Client: Which surface of the target does this antibody Fv cover?

Consultant: A patch of strands and adjoining loops on the fibronectin type-III domain of human ephrin type-A receptor 4. All structures here are modeled, and the binding outcomes are predicted from them rather than measured.

Client: The target sequence is: PPSAPLNLISNVNETSVNLEWSSPQNTGGRQDISYNVVCKKCGAGDPSKCRPCGSGVHYTPQQNGLKTTKVSITDLLAHTNYTFEIWAVNGVSKYNPNPDQSVSVTVTTNQA

The starting antibody is: VH: QVQLVQSGAEVKKPGASVKVSCKAFGYTFTKHFMHWVRQAPGQGLEWVGWINPETDNTNYAQKFQGRVTMTRDTSISTAYMELSRLRSDDTAVYYCARIDGTTTGYNWAGYWGQGTMVTVSS VL: DIQMTQSPSSVSASVGDRVTIACRASQSVNNNLNWYQQRPGKAPQLLIYAAKKLQSGVPSRFSGSGSGTDFTLTINSLQPEDFATYYCQQTVNSRFTFGGGTKLEIK

Predicted starting complex, target first:
Amino acid sequence: PPSAPLNLISNVNETSVNLEWSSPQNTGGRQDISYNVVCKKCGAGDPSKCRPCGSGVHYTPQQNGLKTTKVSITDLLAHTNYTFEIWAVNGVSKYNPNPDQSVSVTVTTNQA
Amino acid sequence: QVQLVQSGAEVKKPGASVKVSCKAFGYTFTKHFMHWVRQAPGQGLEWVGWINPETDNTNYAQKFQGRVTMTRDTSISTAYMELSRLRSDDTAVYYCARIDGTTTGYNWAGYWGQGTMVTVSS
Amino acid sequence: DIQMTQSPSSVSASVGDRVTIACRASQSVNNNLNWYQQRPGKAPQLLIYAAKKLQSGVPSRFSGSGSGTDFTLTINSLQPEDFATYYCQQTVNSRFTFGGGTKLEIK
């Protein structure tokens, strides 16, 4: 399986976040690396209180199966805490994700 | 051992351009973003921008937008910063610095070059 | 852009003293705040990342506190090698900005 994406950088606006990262150091010996984006809202940073961000959130170019190392996430609520995870997967590992395959960032969207 | 080696000191006249290089050793150059940070004599640190060597994407501080260009040559593991239309207040030491981070999204400048003094005088 | 304000701009202290340095962000950066030490003639070195986490090899007399907009670097029992300039840096919003610095001088 691939190692985690590196150097996750966020650019935060009122209702959008742009994410960019570097490809994994270790590809797991394969060239079919892709990325899945997970969006969560977690109360007070407590993992036990996380909920998905919901279907109203839009991802450009797409949420899953990304072949590039950046994504634009829009239609977020202003002044709201979000956690984003970027999971590196390949054809073998995409069905059994391991936390060592992800990098995350927690941001608060800007006020209106 | 990670090491960043920068080009030597430059003396320039106002209105000229300068291009500083930063050669990376000891790691896979494309797997880390690179900061450029400057420090005028006796003054604080000032972020100029960063480049993603894997994609050539850049982000510049507002103050330098329109005057700075960051590039890289992945075949020789070298990042470049070019600053145009130089003024006397661009006199500073210019550092490159590798971005490091955790899997929880915290980033910092972990390895710094030795600095390149750029002096702008008439 | 997020502005980072450090205070004081300089402080005089003696070996053995406890020193605190403040950093304030113009908007919340959560815990995305680093502290660097710069000795004269040298490149900066990371002391603390994620507001409170001590970088490997940094002495335990250094500590960071705060979250959101207000942050403090504390040096307990100041040593001769700690006389340097200290910078905070926010890292969110892809625009990495430094505070103005705090010069720590021997009294």

Consultant: Antibody residues carry HC for heavy chain or LC for light chain, and unprefixed residues are the target's. Numbering runs sequentially along each chain. The parent is the best design so far.

Client: What do HC N57S, HC T103V and LC N32Y do?

Consultant: HC Asn57 hydrogen-bonds to Glu20, HC Thr103 rests on target Val103 and pairs backbones with Ser104, and LC Asn32 grazes Thr106. The variant ranks better and becomes the parent. HC Ser57 and HC Val103 keep those bonds, while LC Tyr32 lies against Val105 and Thr106 and bonds to the latter's backbone. Its ring plausibly covers surface that asparagine hardly reaches.

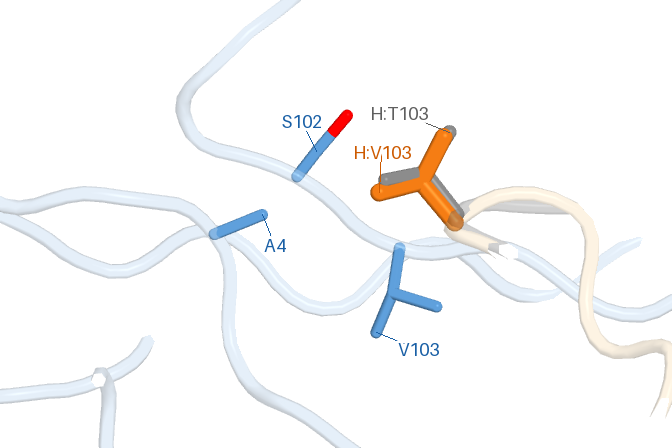
HC T103V near target Ala4, Ser102 and Val103, with the old side chain gray, the new orange and target residues blue. The close-ups each come from a single predicted structure, whose polar contacts are dashed; a bond that most other predictions lack is treated as absent in the text.

Client: And HC H32L, HC W50H and HC E54Q?

Consultant: HC His32 brushes Asn7 and Ser22, HC Trp50 covers Ile9, and HC Glu54 bonds to Ser23's side chain and backbone. This underperforms in silico. HC Leu32 stays peripheral, the smaller HC His50 scarcely reaches Ile9, and HC Gln54 loses the backbone bond. Pairing with Ser104 also disappears; any of these losses could matter.

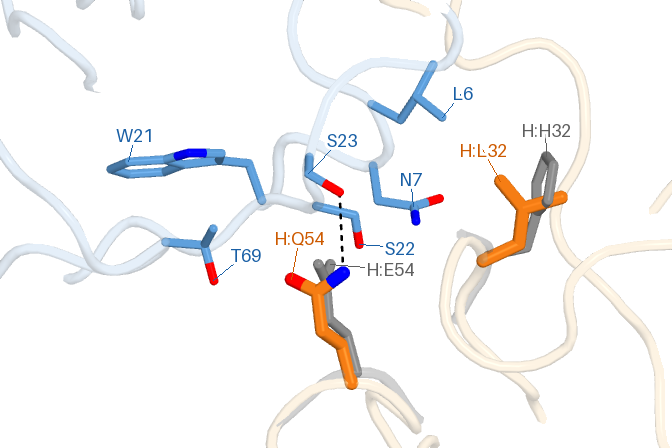
HC E54Q and HC H32L near Asn7, Ser22 and Ser23.

Client: What about HC S57W with LC S94Q?

Consultant: HC Ser57 bonds to Glu20, while LC Ser94 pairs backbones with Ser10 and contacts Asn11. The variant ranks about level, so the parent stays. HC Trp57 trades its bond for packing against Glu20 and Lys70. LC Gln94 keeps serine's contacts, probably because backbone pairing depends little on the side chain.

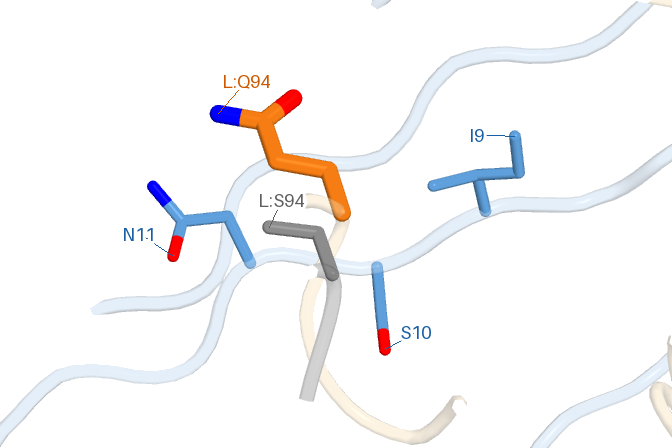
LC S94Q beside Ile9, Ser10 and Asn11.

Client: HC I99L and LC V92A?

Consultant: HC Ile99 skims Asn7, and LC Val92 skims Ser10 and Val12. Together the substitutions are predicted to boost binding, and both carry forward. HC Leu99 settles against Asn7 and Ile9, and LC Ala92's backbone bonds to Ser10. Different branching and reduced bulk may allow a closer fit.

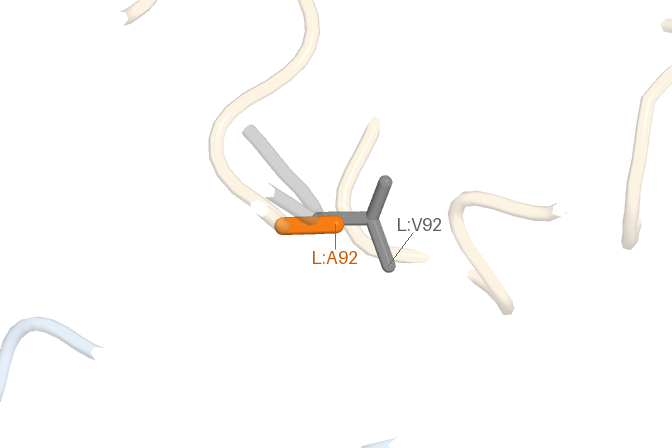
LC V92A, with no target residue near enough to draw.

Client: How does LC S94Q fare alongside LC F96S?

Consultant: LC Ser94 meets Ser10 and Asn11, and LC Phe96 presses on Ile9. This ranks far worse. LC Gln94 adds contacts with Ile9, but LC Ser96 leaves the interface and HC Asn107 loses its bond to Leu8. Since that glutamine is tolerated earlier, removing the ring from hydrophobic Ile9 is the likely cause.

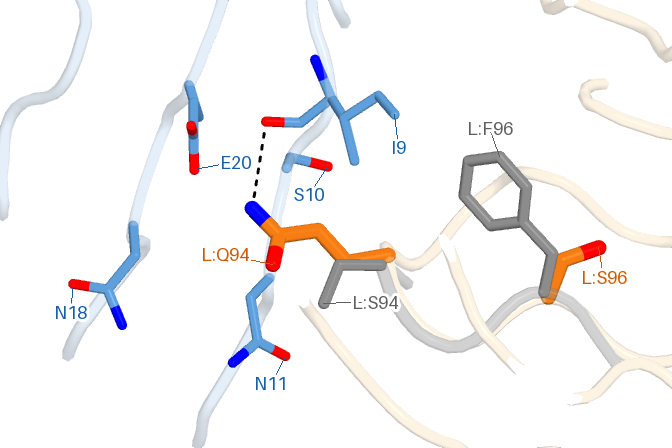
LC S94Q and LC F96S near Ile9, Ser10 and Asn11.

Client: HC K31G with HC L99G?

Consultant: HC Lys31 bonds to Ser23 and Pro24's backbone, and HC Leu99 sits against Asn7 and Ile9. By the model, this variant is less likely to bind. HC Gly31 makes backbone bonds to Asn7 and Ser22, but HC Gly99 only grazes Asn7. Lost side-chain contacts and floppier loops may both contribute.

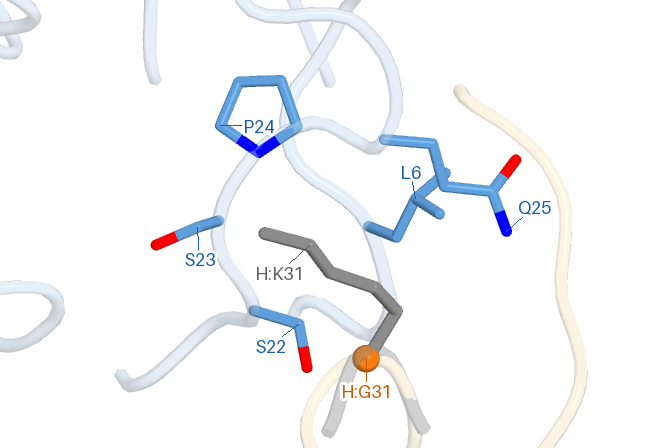
HC K31G near Ser22, Ser23 and Pro24.

Client: What of HC D56G, HC W108Y and HC A109S?

Consultant: None of the old residues steadily touches the target. The variant underperforms heavily in silico. The replacements make no steady contact either, yet HC Leu99's packing and HC Val103's bond to Ser104 vanish, suggesting an indirect change in loop shape.

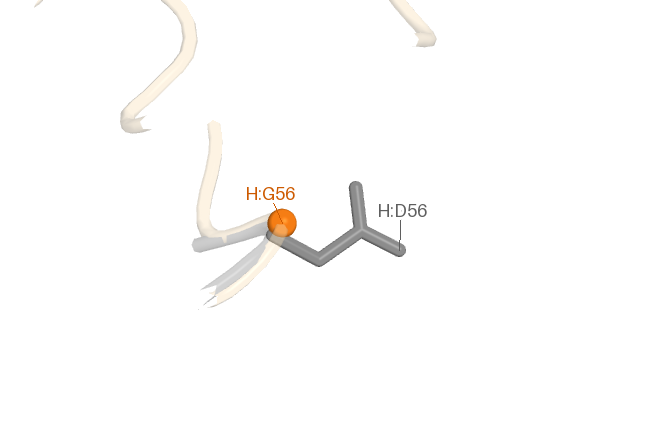
HC D56G, with no target residue in range.

Client: And HC L99T with LC Q27G?

Consultant: HC Leu99 contacts Asn7 and Ile9, while LC Gln27 bonds to Asn110. The pair is predicted to diminish binding. The shorter HC Thr99 merely brushes Asn7, and LC Gly27 loses Asn110. Either loss could be responsible.

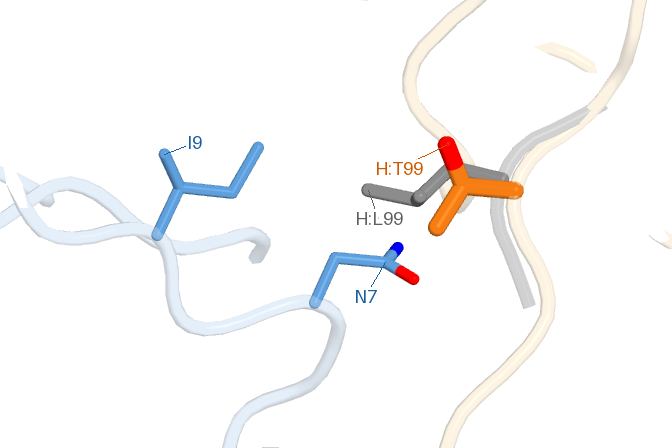
HC L99T beside Asn7 and Ile9.

Client: HC D56G, LC K52S and LC K53T?

Consultant: All three positions lack steady target contact. The ranking hardly moves, and the parent stays. The new residues also sit clear of the target, which probably explains the tolerance.

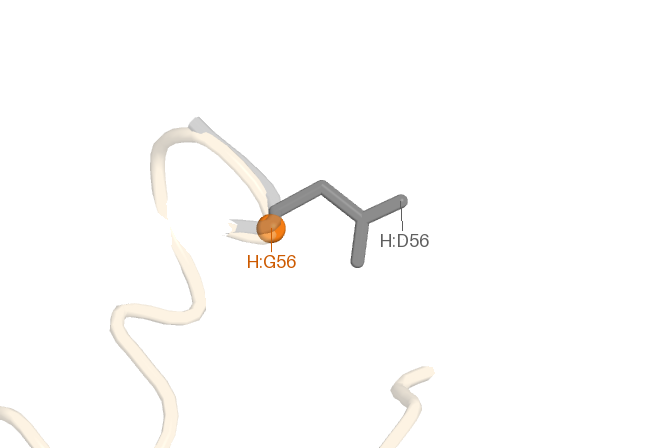
HC D56G, too far from the target for its residues to appear.

Client: What happens with HC L99I, LC Y32N and LC A92L?

Consultant: HC Leu99 contacts Asn7 and Ile9, LC Tyr32 covers Val105 and Thr106, and LC Ala92 bonds to Ser10. The variant ranks worse. HC Ile99 keeps only Ile9, LC Asn32 disengages, and LC Leu92 loses its bond. With several contacts gone, no single substitution can be blamed.

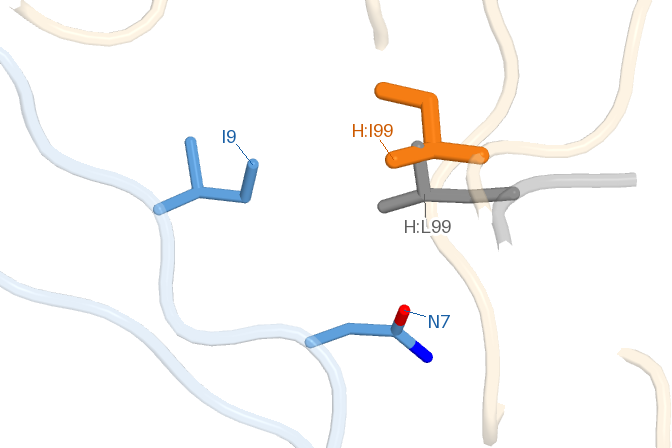
HC L99I beside Asn7 and Ile9.

Client: HC S57N, HC V103T and LC K53T?

Consultant: HC Ser57 bonds to Glu20, HC Val103 pairs with Ser104, and LC Lys53 has no steady partner. Predicted binding is about unchanged, so nothing carries forward. HC Asn57 and HC Thr103 preserve both bonds. These reversions point to LC Tyr32 as the source of the first variant's gain.

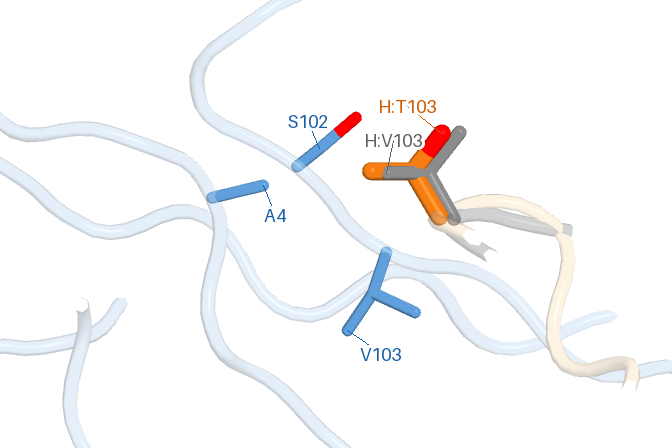
HC V103T near target Ala4, Ser102 and Val103.

Client: And LC Y32N with LC A92V?

Consultant: LC Tyr32 lies on Val105 and Thr106, and LC Ala92 bonds to Ser10. The model finds binding less likely. LC Val92 keeps that bond, but LC Asn32 only skims Thr106, and both HC Leu99 and LC Phe96 lose Ile9. The missing tyrosine probably contributes.

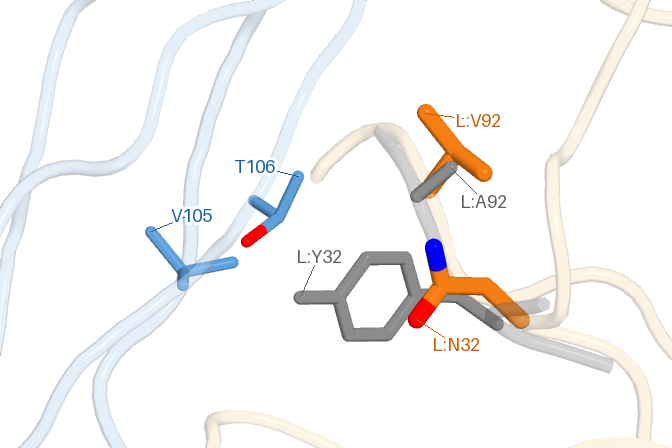
LC Y32N and LC A92V with Val105 and Thr106.

Client: What about LC Y32N with HC V103T?

Consultant: The old residues engage the strand from Ser104 to Thr106. This underperforms in silico. HC Thr103 retains the backbone pairing, whereas LC Asn32 hardly reaches Thr106. Because that threonine is tolerated earlier, the tyrosine's packing and hydrogen bond appear to be what matters.

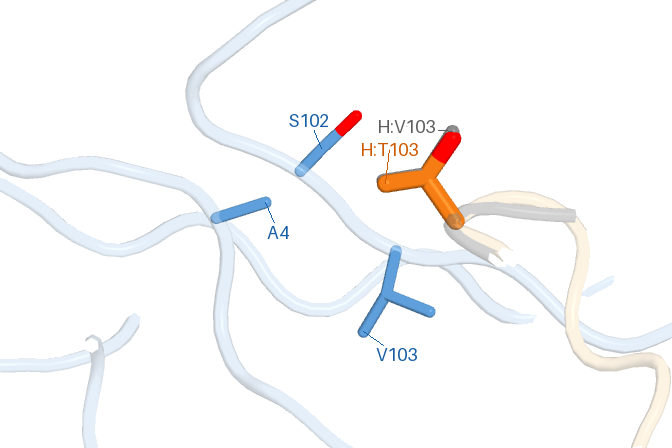
HC V103T beside target Ala4, Ser102 and Val103.

Client: HC S57R, HC L99N and HC T102V?

Consultant: HC Ser57 bonds to Glu20, HC Leu99 contacts Asn7 and Ile9, and HC Thr102 grazes target Val103. The variant ranks level with the parent, which stays. HC Arg57 forms a salt bridge with Glu20 and bonds to Thr69, but approaches the like-charged Lys70. HC Asn99 bonds to Asn7, HC Val102 nestles against Leu6 and Asn7, and the Ser104 pairing is lost. Gains and losses may cancel.

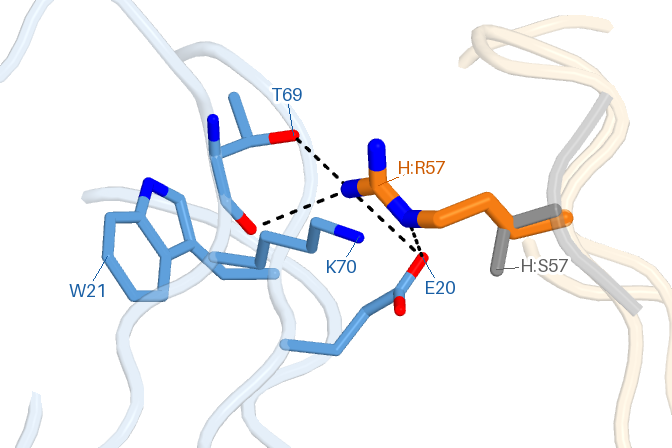
HC S57R near Glu20, Thr69 and Lys70.

Client: And HC M34L with HC W108Y?

Consultant: Neither old residue steadily contacts the target. The variant slightly outperforms the parent in silico and replaces it. The new residues stay off the interface, but HC Phe33 and HC Leu99 gain contacts with Asn7, as does LC Asn93 with Val12, so the effect is presumably indirect. With HC W108Y and HC D56G each tolerated in other company, HC A109S or the combination becomes the suspect in their shared variant's steep drop.

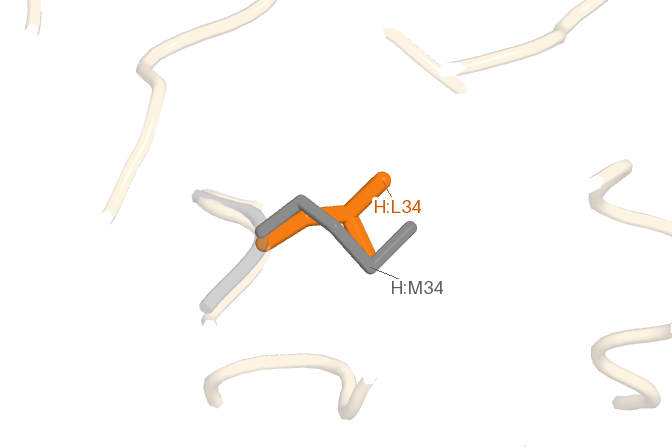
HC M34L, with no target residue close enough to show.

Client: Which design is best overall?

Consultant: That last variant, which ranks far better than the start. It carries HC M34L, N57S, I99L, T103V and W108Y, plus LC N32Y and V92A: VH: QVQLVQSGAEVKKPGASVKVSCKAFGYTFTKHFLHWVRQAPGQGLEWVGWINPETDSTNYAQKFQGRVTMTRDTSISTAYMELSRLRSDDTAVYYCARLDGTVTGYNYAGYWGQGTMVTVSS VL: DIQMTQSPSSVSASVGDRVTIACRASQSVNNYLNWYQQRPGKAPQLLIYAAKKLQSGVPSRFSGSGSGTDFTLTINSLQPEDFATYYCQQTANSRFTFGGGTKLEIK

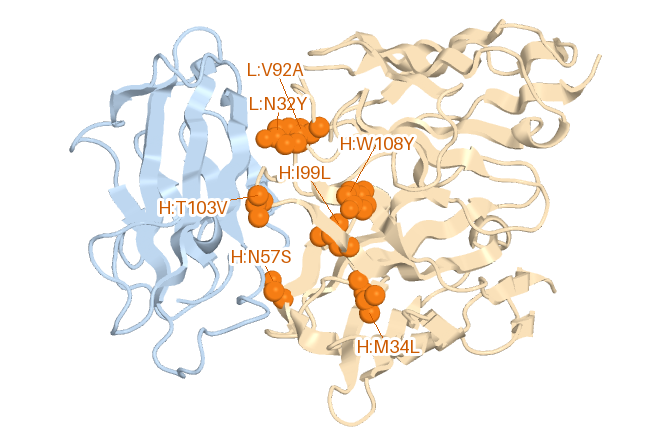
The final complex, target pale blue and antibody pale orange, with changed side chains as orange spheres.

Client: So what does this target want from a binder?

Consultant: The predictions favor hydrophobic cover for Ile9, from aromatic HC Phe33, HC Trp50 and LC Phe96 together with HC Leu99, and a tyrosine at LC 32 against Val105 and Thr106. Around these, polar HC Lys31 and HC Glu54 bond to Ser23, HC Asn52 bonds to Glu20, and backbone pairing holds Ser10 and Ser104. HC 57, HC 103 and LC 94 appear to accept different side chains. The predictions disfavor shrinking the residues around Ile9 without compensating contacts, or exchanging LC Tyr32 for asparagine, and they suggest caution at HC Ala109, even though it makes no steady contact with the target.